# An antibody interface on tubulin-specific chaperone A

The starting antibody Fv covered a largely helical surface of tubulin-specific chaperone A from Agaricomycetes. Its light chain lay over a hydrophobic patch bordered by charged residues, and its heavy chain over a neighbouring mix of aliphatic, aromatic and charged side chains. All structures and binding changes here came from computational predictions, not measurements.

Target: MSDIATIRRQLKIKTGVVKRLTKEVKVYEAEVEVLQKRLDKFIEESAEEWDIKNGRKVLEEGMKMIPDTQNRLSNYAKELVDIVGHAKQEPAFNGDADLAAAEDALKNAGFTS

Starting design: VH: EVQLQQSGVELVRAGSSVKMSCKASGYFLIMYAMNWVKQRPGQGLEWIGYNLPYINKTAYNEKFKGKTTLTVDKSSSTAYMQLRSLTSEDSAVYFCARESSPRGSKDFAYWGQGTTLTVSS VL: DIQMTQIPSSLSASLGDRVSISCRASQDVDVDLNWYQQKPDGTIKLLIYFAIILQSGVPSRFSGSGSGTDYSLTISNLEQEDIATYFCQQDKDDTLTFGGGTKLEIK

Structure prediction before any mutation:
Amino acid sequence: MSDIATIRRQLKIKTGVVKRLTKEVKVYEAEVEVLQKRLDKFIEESAEEWDIKNGRKVLEEGMKMIPDTQNRLSNYAKELVDIVGHAKQEPAFNGDADLAAAEDALKNAGFTS
Amino acid sequence: EVQLQQSGVELVRAGSSVKMSCKASGYFLIMYAMNWVKQRPGQGLEWIGYNLPYINKTAYNEKFKGKTTLTVDKSSSTAYMQLRSLTSEDSAVYFCARESSPRGSKDFAYWGQGTTLTVSS
Amino acid sequence: DIQMTQIPSSLSASLGDRVSISCRASQDVDVDLNWYQQKPDGTIKLLIYFAIILQSGVPSRFSGSGSGTDYSLTISNLEQEDIATYFCQQDKDDTLTFGGGTKLEIK
């Protein structure tokens, strides 16, 4: 009975974190595209070497954020998968909104089990 | 190693302006928003605003619009905050703080040591 | 603006104790909540972001919990170095706001 309340609390918390990290990955992926286009424009317009050098550094920093954020997402998604597995074994979670939200968050993060 | 080194103690007269600095090292300054936070003695923290250099964007807490100007000198890797029309209410410690990740993560992983501003009448 | 209410404003506890600090937001912040420690010398560091994720280098005796409008920071096995003021901060809204702080003393 306290297991049900604990499962629900963990579903809510970990769902929120997985959703936030999924959004972060998408934001960084979109930003890398913007940074690449800015760098390409600097090169095409023969901008000062300092501007081109800094544009490359900015792109490199943005590109590093994607695998770093994906790794954090994977870790929390694995925890959420385990919690979802426990919840599915409890009749109290049949048709449950928190369980459905967790499953949707995992699907959007690219994790299905 | 990320470091934020703030300028020293400021003692200024009411009605004047002050410009304090936050020199950044150990990371690529233009990629991250530099935030500023006010703390009056014995009180909590109040967010002032940020400057995000790579898109030349500045945002302010509405309370501080007109009072503050936030700028960045990219070549010296230094962020600045100017406060104008100083009153005793502006006496506080001011912190610069860098967000944990690019593009406005809004959690502040790195903080300067603070600049104490005392406004005398 | 989202109002952040911290309780208690101060507390005194013994070494080895478990203490909890409450932070309530005036509206749902959906785990967009951070915790900071300000040492007596004035230095500030991030402890927790996204309500539960420990910042690198933060001891595991610190933990966060909560959802929606109600969040907490728990310090287990309290140590002398934990003498500090603790602040929550929401980052859900464009205007960032902090809680009023909780001053922790060791008796």

The prefixes H: and L: mark the antibody's heavy and light chains, and unprefixed residues belong to the target. Numbering is sequential along each chain. Each mutant was built on the running best, initially the starting design, and compared with it.

## 1. H:M31L

H:M31L, in CDR-H1, left predicted affinity about the same and was not kept. Methionine had rested against Val58 and Glu61, whereas the shorter, branched leucine retained only Glu61. The Val58 contact apparently mattered little here.

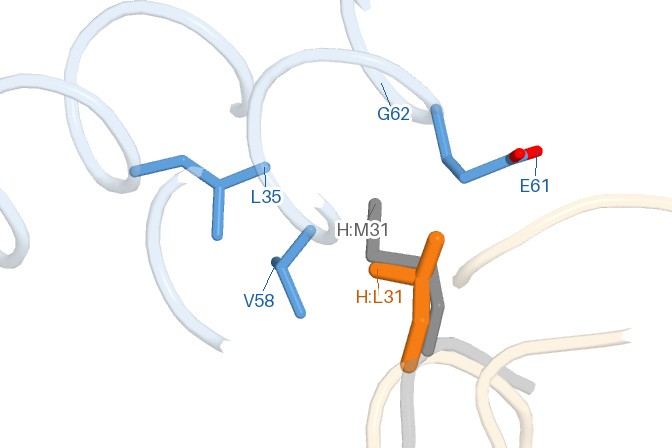
H:M31L near Leu35, Val58, Glu61 and Gly62, with the old side chain gray, the new one orange and target residues blue. Only one of the repeated predictions is pictured each time, with dashes for its possible hydrogen bonds; only those that persist from model to model count as bonds in the text.

## 2. H:Y54A

H:Y54A, in CDR-H2, was predicted to weaken binding and was dropped. Tyrosine had packed against Leu35 and Arg38, with a backbone hydrogen bond to the latter. Alanine only grazed Arg38. A broad ring can cover both a leucine and an arginine's aliphatic stem, which a methyl group probably could not.

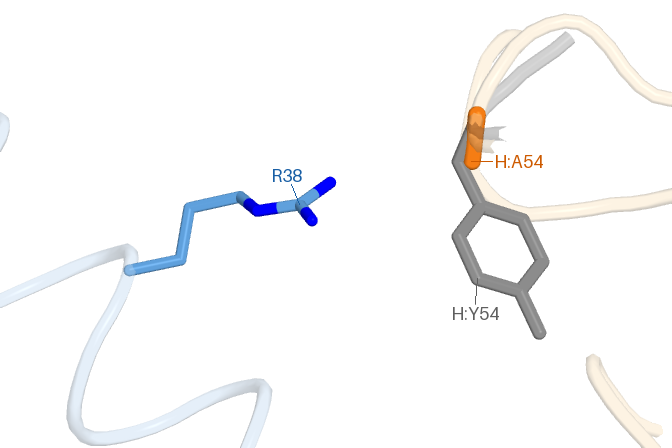
H:Y54A beside Arg38, with the old binder overlaid on the new pose.

## 3. H:D107Y

The CDR-H3 edit H:D107Y gave higher predicted affinity and became the running best. Aspartate had made no steady target contact, and tyrosine merely brushed Arg20. However, Arg20 gained a backbone hydrogen bond with H:Ser105 and a salt bridge with L:Asp91. The benefit may therefore have been indirect, through the arrangement of neighbouring loops.

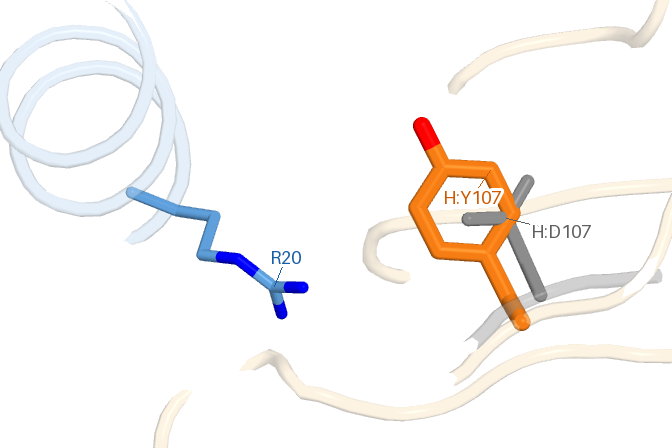
H:D107Y beside Arg20.

## 4. H:I55L

With H:I55L, in CDR-H2, predicted binding was essentially unchanged, and isoleucine stayed. Both isomers made only glancing contact with Arg38, so moving the side chain's branch point presumably had little to affect.

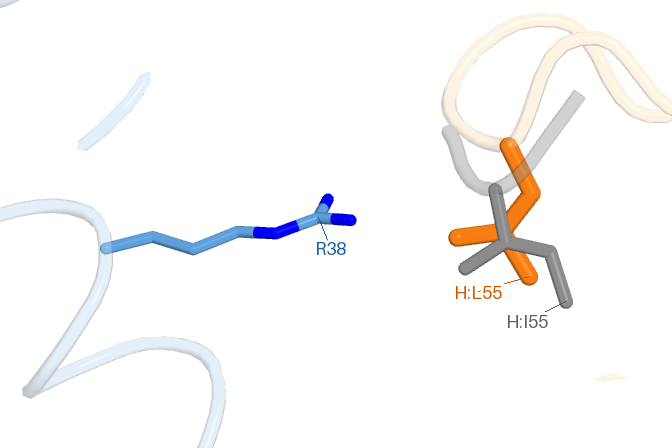
H:I55L beside Arg38.

## 5. L:F50Q

L:F50Q, in CDR-L2, was expected to bind about as well as the running best and was not adopted. Phenylalanine had lain against Arg20, Leu21 and Glu24. Glutamine still packed on Arg20 and hydrogen-bonded to Glu24, but left Leu21. Elsewhere, L:Ile53 reached Arg72 and H:Ser101 lost its hydrogen bond to Tyr28. Polar bonding may have offset the lost packing.

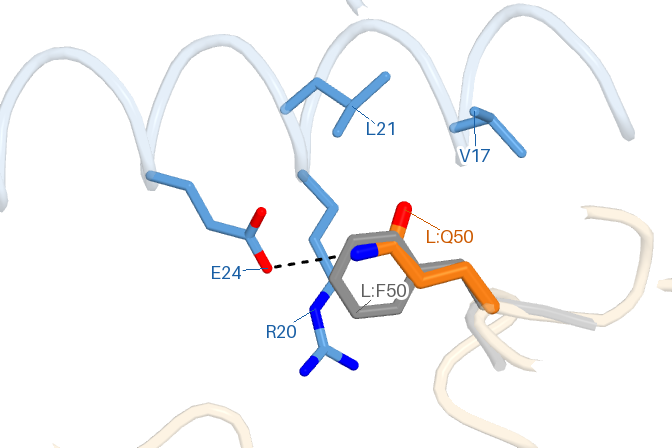
L:F50Q among Val17, Arg20, Leu21 and Glu24.

## 6. H:Y107F

H:Y107F made no appreciable difference to predicted affinity, so tyrosine remained. Phenylalanine skimmed Arg20 just as tyrosine had. The hydroxyl thus seemed dispensable, and the earlier gain could have come from adding a ring or removing aspartate's charge.

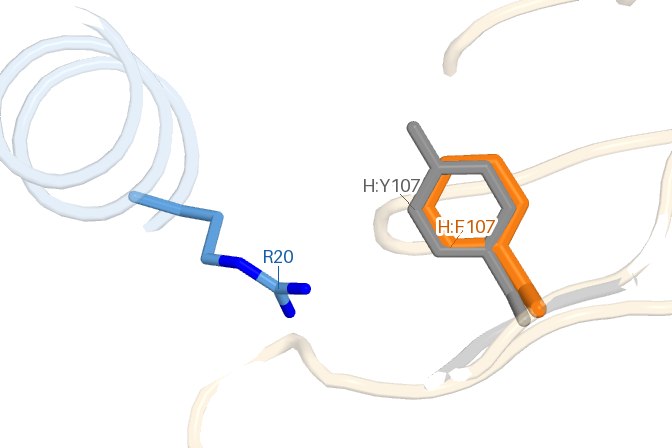
H:Y107F beside Arg20.

## 7. H:P102R

H:P102R, in CDR-H3, was predicted neither to stabilize nor to destabilize the complex and was set aside. Proline had packed against Met65, while arginine lay against Glu31 and formed a salt bridge with it. H:Tyr107 bonded to Glu24 and L:Asp30 paired with Arg20, but the H:Ser101 bond to Tyr28 vanished, as did the H:Ser105 and L:Asp91 links to Arg20. These gains and losses plausibly cancelled.

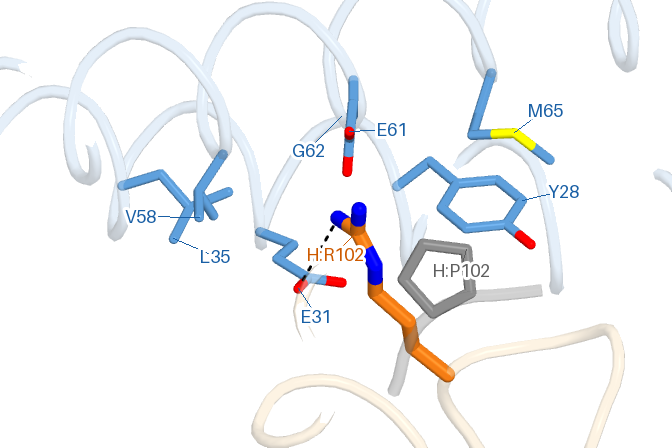
H:P102R with nearby target residues including Tyr28, Glu31 and Met65.

## 8. H:P102M

H:P102M was predicted to strengthen binding and became the running best. In place of proline's Met65 contact, methionine packed against Tyr28 and Gly62 and made a backbone hydrogen bond to Tyr28. H:Ser105 traded its backbone bond for side-chain bonds to Arg20 and Glu24, and L:Ile53 reached Arg72, though the L:Asp91 salt bridge was lost. Since arginine had not helped, a flexible nonpolar side chain probably contributed more than proline's removal alone.

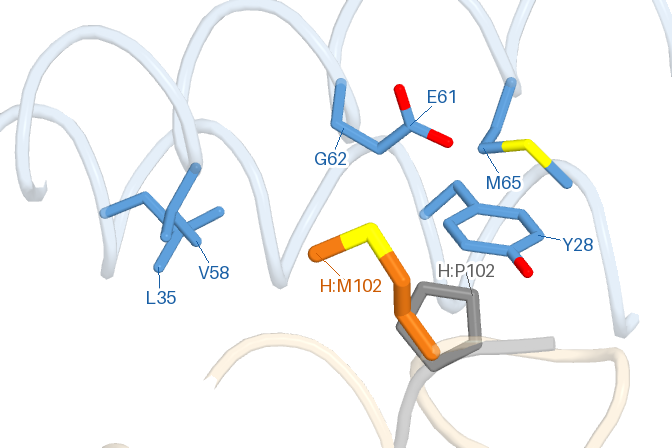
H:P102M with nearby target residues including Tyr28, Gly62 and Met65.

## 9. L:I52F

L:I52F, in CDR-L2, produced a much poorer predicted binder and was discarded. Like isoleucine, phenylalanine touched Ile13, Lys14, Val17 and Tyr76, so its partners alone did not explain the drop. Among changes elsewhere, L:Ile53 lost Val17, H:Met102 lost Gly62, and H:Ser105 lost its bond to Arg20. The ring may have been too bulky to fit without disturbing other contacts.

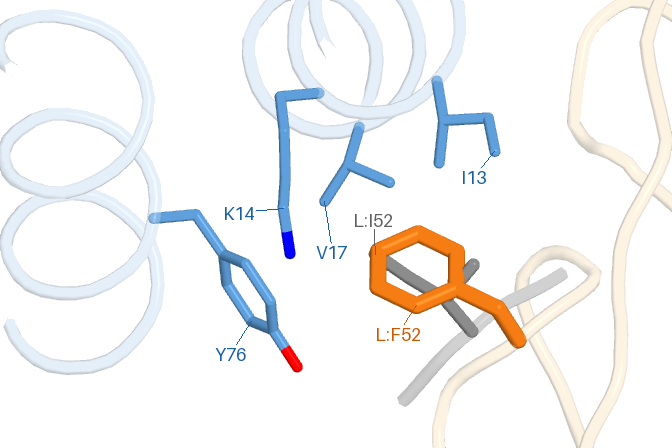
L:I52F among Ile13, Lys14, Val17 and Tyr76.

## 10. H:S105A, L:V31A and L:I53L

Together, H:S105A, L:V31A and L:I53L lowered predicted affinity sharply, and none was kept. H:Ala105 could not make serine's side-chain bonds to Arg20 and Glu24. In CDR-L1, L:Ala31 gave up valine's packing on Gly16 and Val17 and only grazed Ile13. In CDR-L2, L:Leu53 held Tyr76 but lost Val17, Leu21 and Arg72. Salt bridges gained from L:Asp30 to Lys19 and L:Asp91 to Arg20 evidently did not compensate. No single edit could be blamed.

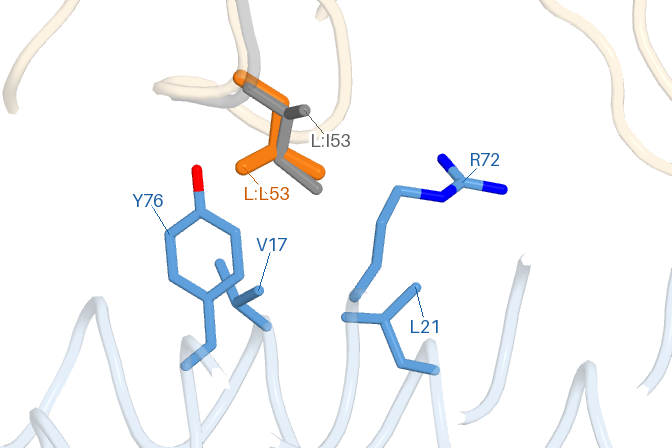
L:I53L among Val17, Leu21, Arg72 and Tyr76.

## 11. H:M31L, H:I55T and L:I52V

The combination of H:M31L, H:I55T and L:I52V left predicted binding roughly level and was not carried forward. H:Leu31 added Leu35 to methionine's contacts with Val58 and Glu61. H:Thr55 lost the faint touch on Arg38, and the smaller L:Val52 kept only Ile13, releasing Lys14, Val17 and Tyr76. Extra heavy-chain packing, including H:Phe28 on Val58 and Glu61, may have masked a cost in the light chain.

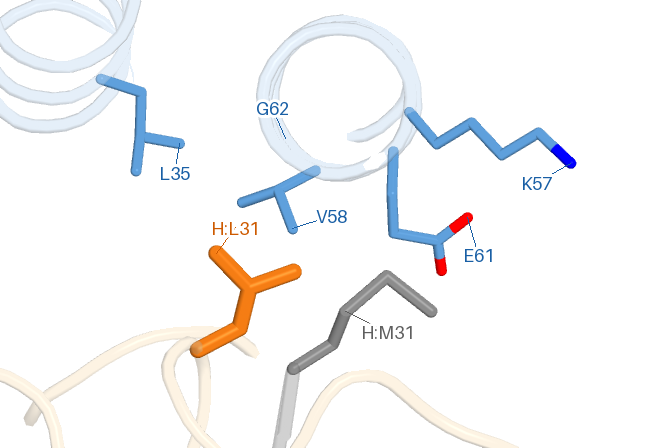
H:M31L with nearby target residues including Leu35, Val58 and Glu61.

## 12. L:I52L

Predicted affinity held about steady with L:I52L, and isoleucine was retained. Leucine preserved the packing on Ile13, Lys14, Val17 and Tyr76, while L:Ser67 gained Lys12 and L:Val31 lost Val17. Set beside phenylalanine, this suggested that the site tolerated different branching more readily than a large ring.

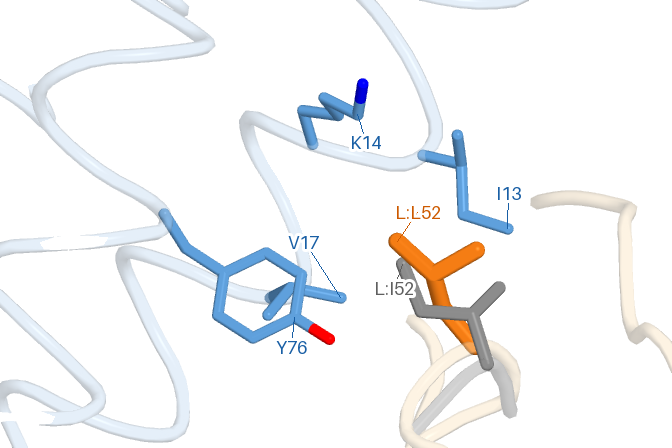
L:I52L among Ile13, Lys14, Val17 and Tyr76.

## 13. L:D30P

L:D30P, in CDR-L1, was predicted to destabilize the complex and was dropped. Aspartate had only brushed Gly16, and proline made no lasting contact, too small a local change to explain the result. Farther away, H:Tyr32 lost its bond to Glu61 and H:Tyr54 left Arg38 and Val58, although other contacts formed. Proline may have strained the loop, or the negative charge may have been useful near Lys19 and Arg20.

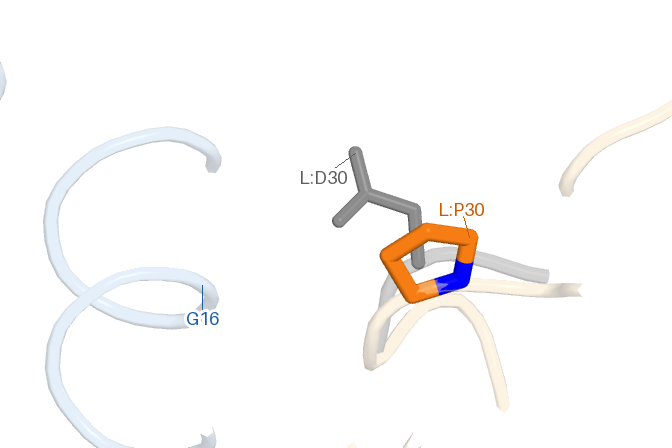
L:D30P beside Gly16.

## 14. H:S100P

H:S100P, in CDR-H3, was expected to be a stronger binder and became the running best. Serine had no steady contact, and proline only grazed Tyr28, but the pose shifted. H:Phe28 moved from Lys57 to Asn54 and Val58, H:Tyr54 gained Val34, and H:Ile30 and H:Met31 left Val58. Proline restricts the backbone, so it may have held CDR-H3 in a shape suited to this new placement.

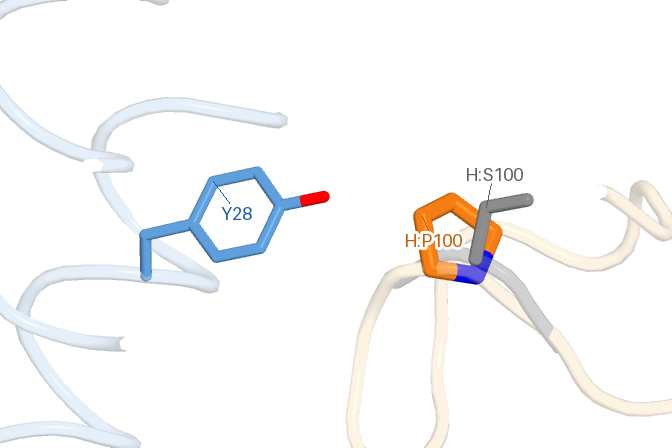
H:S100P beside Tyr28, with the old binder overlaid on the new pose.

## 15. H:M31L

On this running best, H:M31L was a poorer predicted binder and was not kept. In the shifted pose methionine packed against Arg38, whereas leucine only skimmed Val34, Leu35 and Arg38. L:Ser67 also lost Lys12. An edit that had been neutral now carried a cost, perhaps because leucine settled less well against these new neighbours.

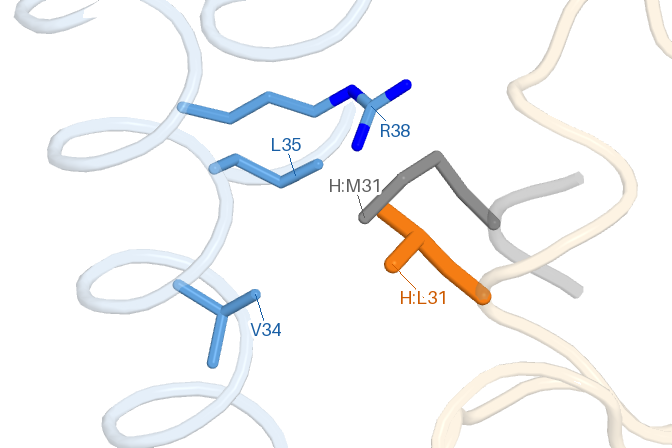
H:M31L near Val34, Leu35 and Arg38.

## 16. H:F28Q, H:M31L and L:T95P

Combining H:F28Q, H:M31L and L:T95P was predicted to stabilize the complex, and all three were kept. In CDR-H1, H:Gln28 replaced phenylalanine's packing on Asn54 and Val58 with a hydrogen bond to Asn54, a natural pairing of amides. H:Leu31 kept methionine's Arg38 contact and added Val58. Position L:95, in CDR-L3, had no steady contact before or after, and H:Met102 lost Val34.

Leucine alone had lowered predicted affinity, so the benefit seemed to require at least one accompanying edit. Removing the phenylalanine may have opened Val58 to leucine, but neither H:F28Q nor L:T95P was tested separately.

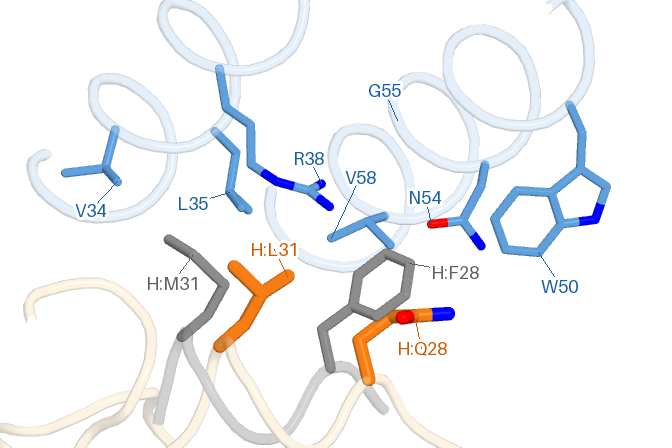
H:F28Q and H:M31L with nearby target residues including Arg38, Asn54 and Val58.

## The resulting design

Mutant 16 was the overall best, carrying H:F28Q, H:M31L, H:S100P, H:P102M, H:D107Y and L:T95P. Its predicted affinity was far higher than that of the starting design, and its interface was modelled with confidence.

Final design: VH: EVQLQQSGVELVRAGSSVKMSCKASGYQLILYAMNWVKQRPGQGLEWIGYNLPYINKTAYNEKFKGKTTLTVDKSSSTAYMQLRSLTSEDSAVYFCAREPSMRGSKYFAYWGQGTTLTVSS VL: DIQMTQIPSSLSASLGDRVSISCRASQDVDVDLNWYQQKPDGTIKLLIYFAIILQSGVPSRFSGSGSGTDYSLTISNLEQEDIATYFCQQDKDDPLTFGGGTKLEIK

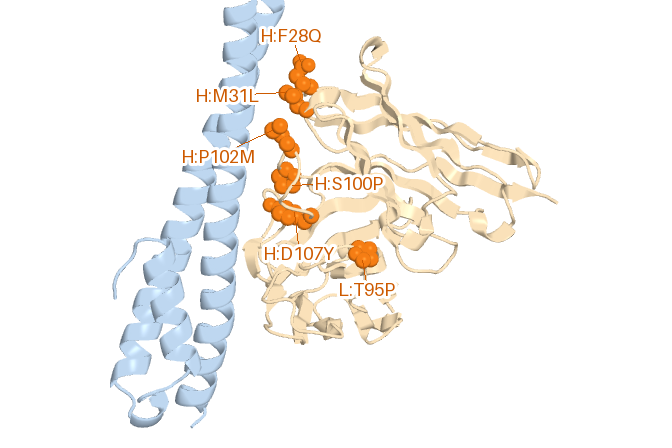
The final complex, with the target pale blue, the binder pale orange and side chains that differ from the start as orange spheres.

## What this target wants from a binder

The predictions favored medium-sized aliphatic side chains over the patch around Ile13, Val17, Leu21 and Tyr76. Isoleucine or leucine suited L:52, flanked by L:Val31 and L:Ile53. Arg20 was a polar hub, pairing with L:Asp32 and L:Asp91, while H:Ser105 bonded to both it and Glu24. L:Asp30 paired with Lys19, and L:50 accepted phenylalanine or glutamine.

In the heavy chain, the predictions favored tyrosine at H:54 and methionine at H:102, which finally packed against Glu31 and Leu35. Proline at H:100 and an aromatic residue at H:107 helped with little direct contact. Leucine at H:31 was part of a gain only alongside H:Gln28 and L:Pro95.

The changes to avoid were phenylalanine at L:52, alanine at H:54, proline at L:30, and the combined loss of H:Ser105, L:Val31 and L:Ile53. New salt bridges did not by themselves ensure higher predicted affinity, and an edit's value could change once the pose moved.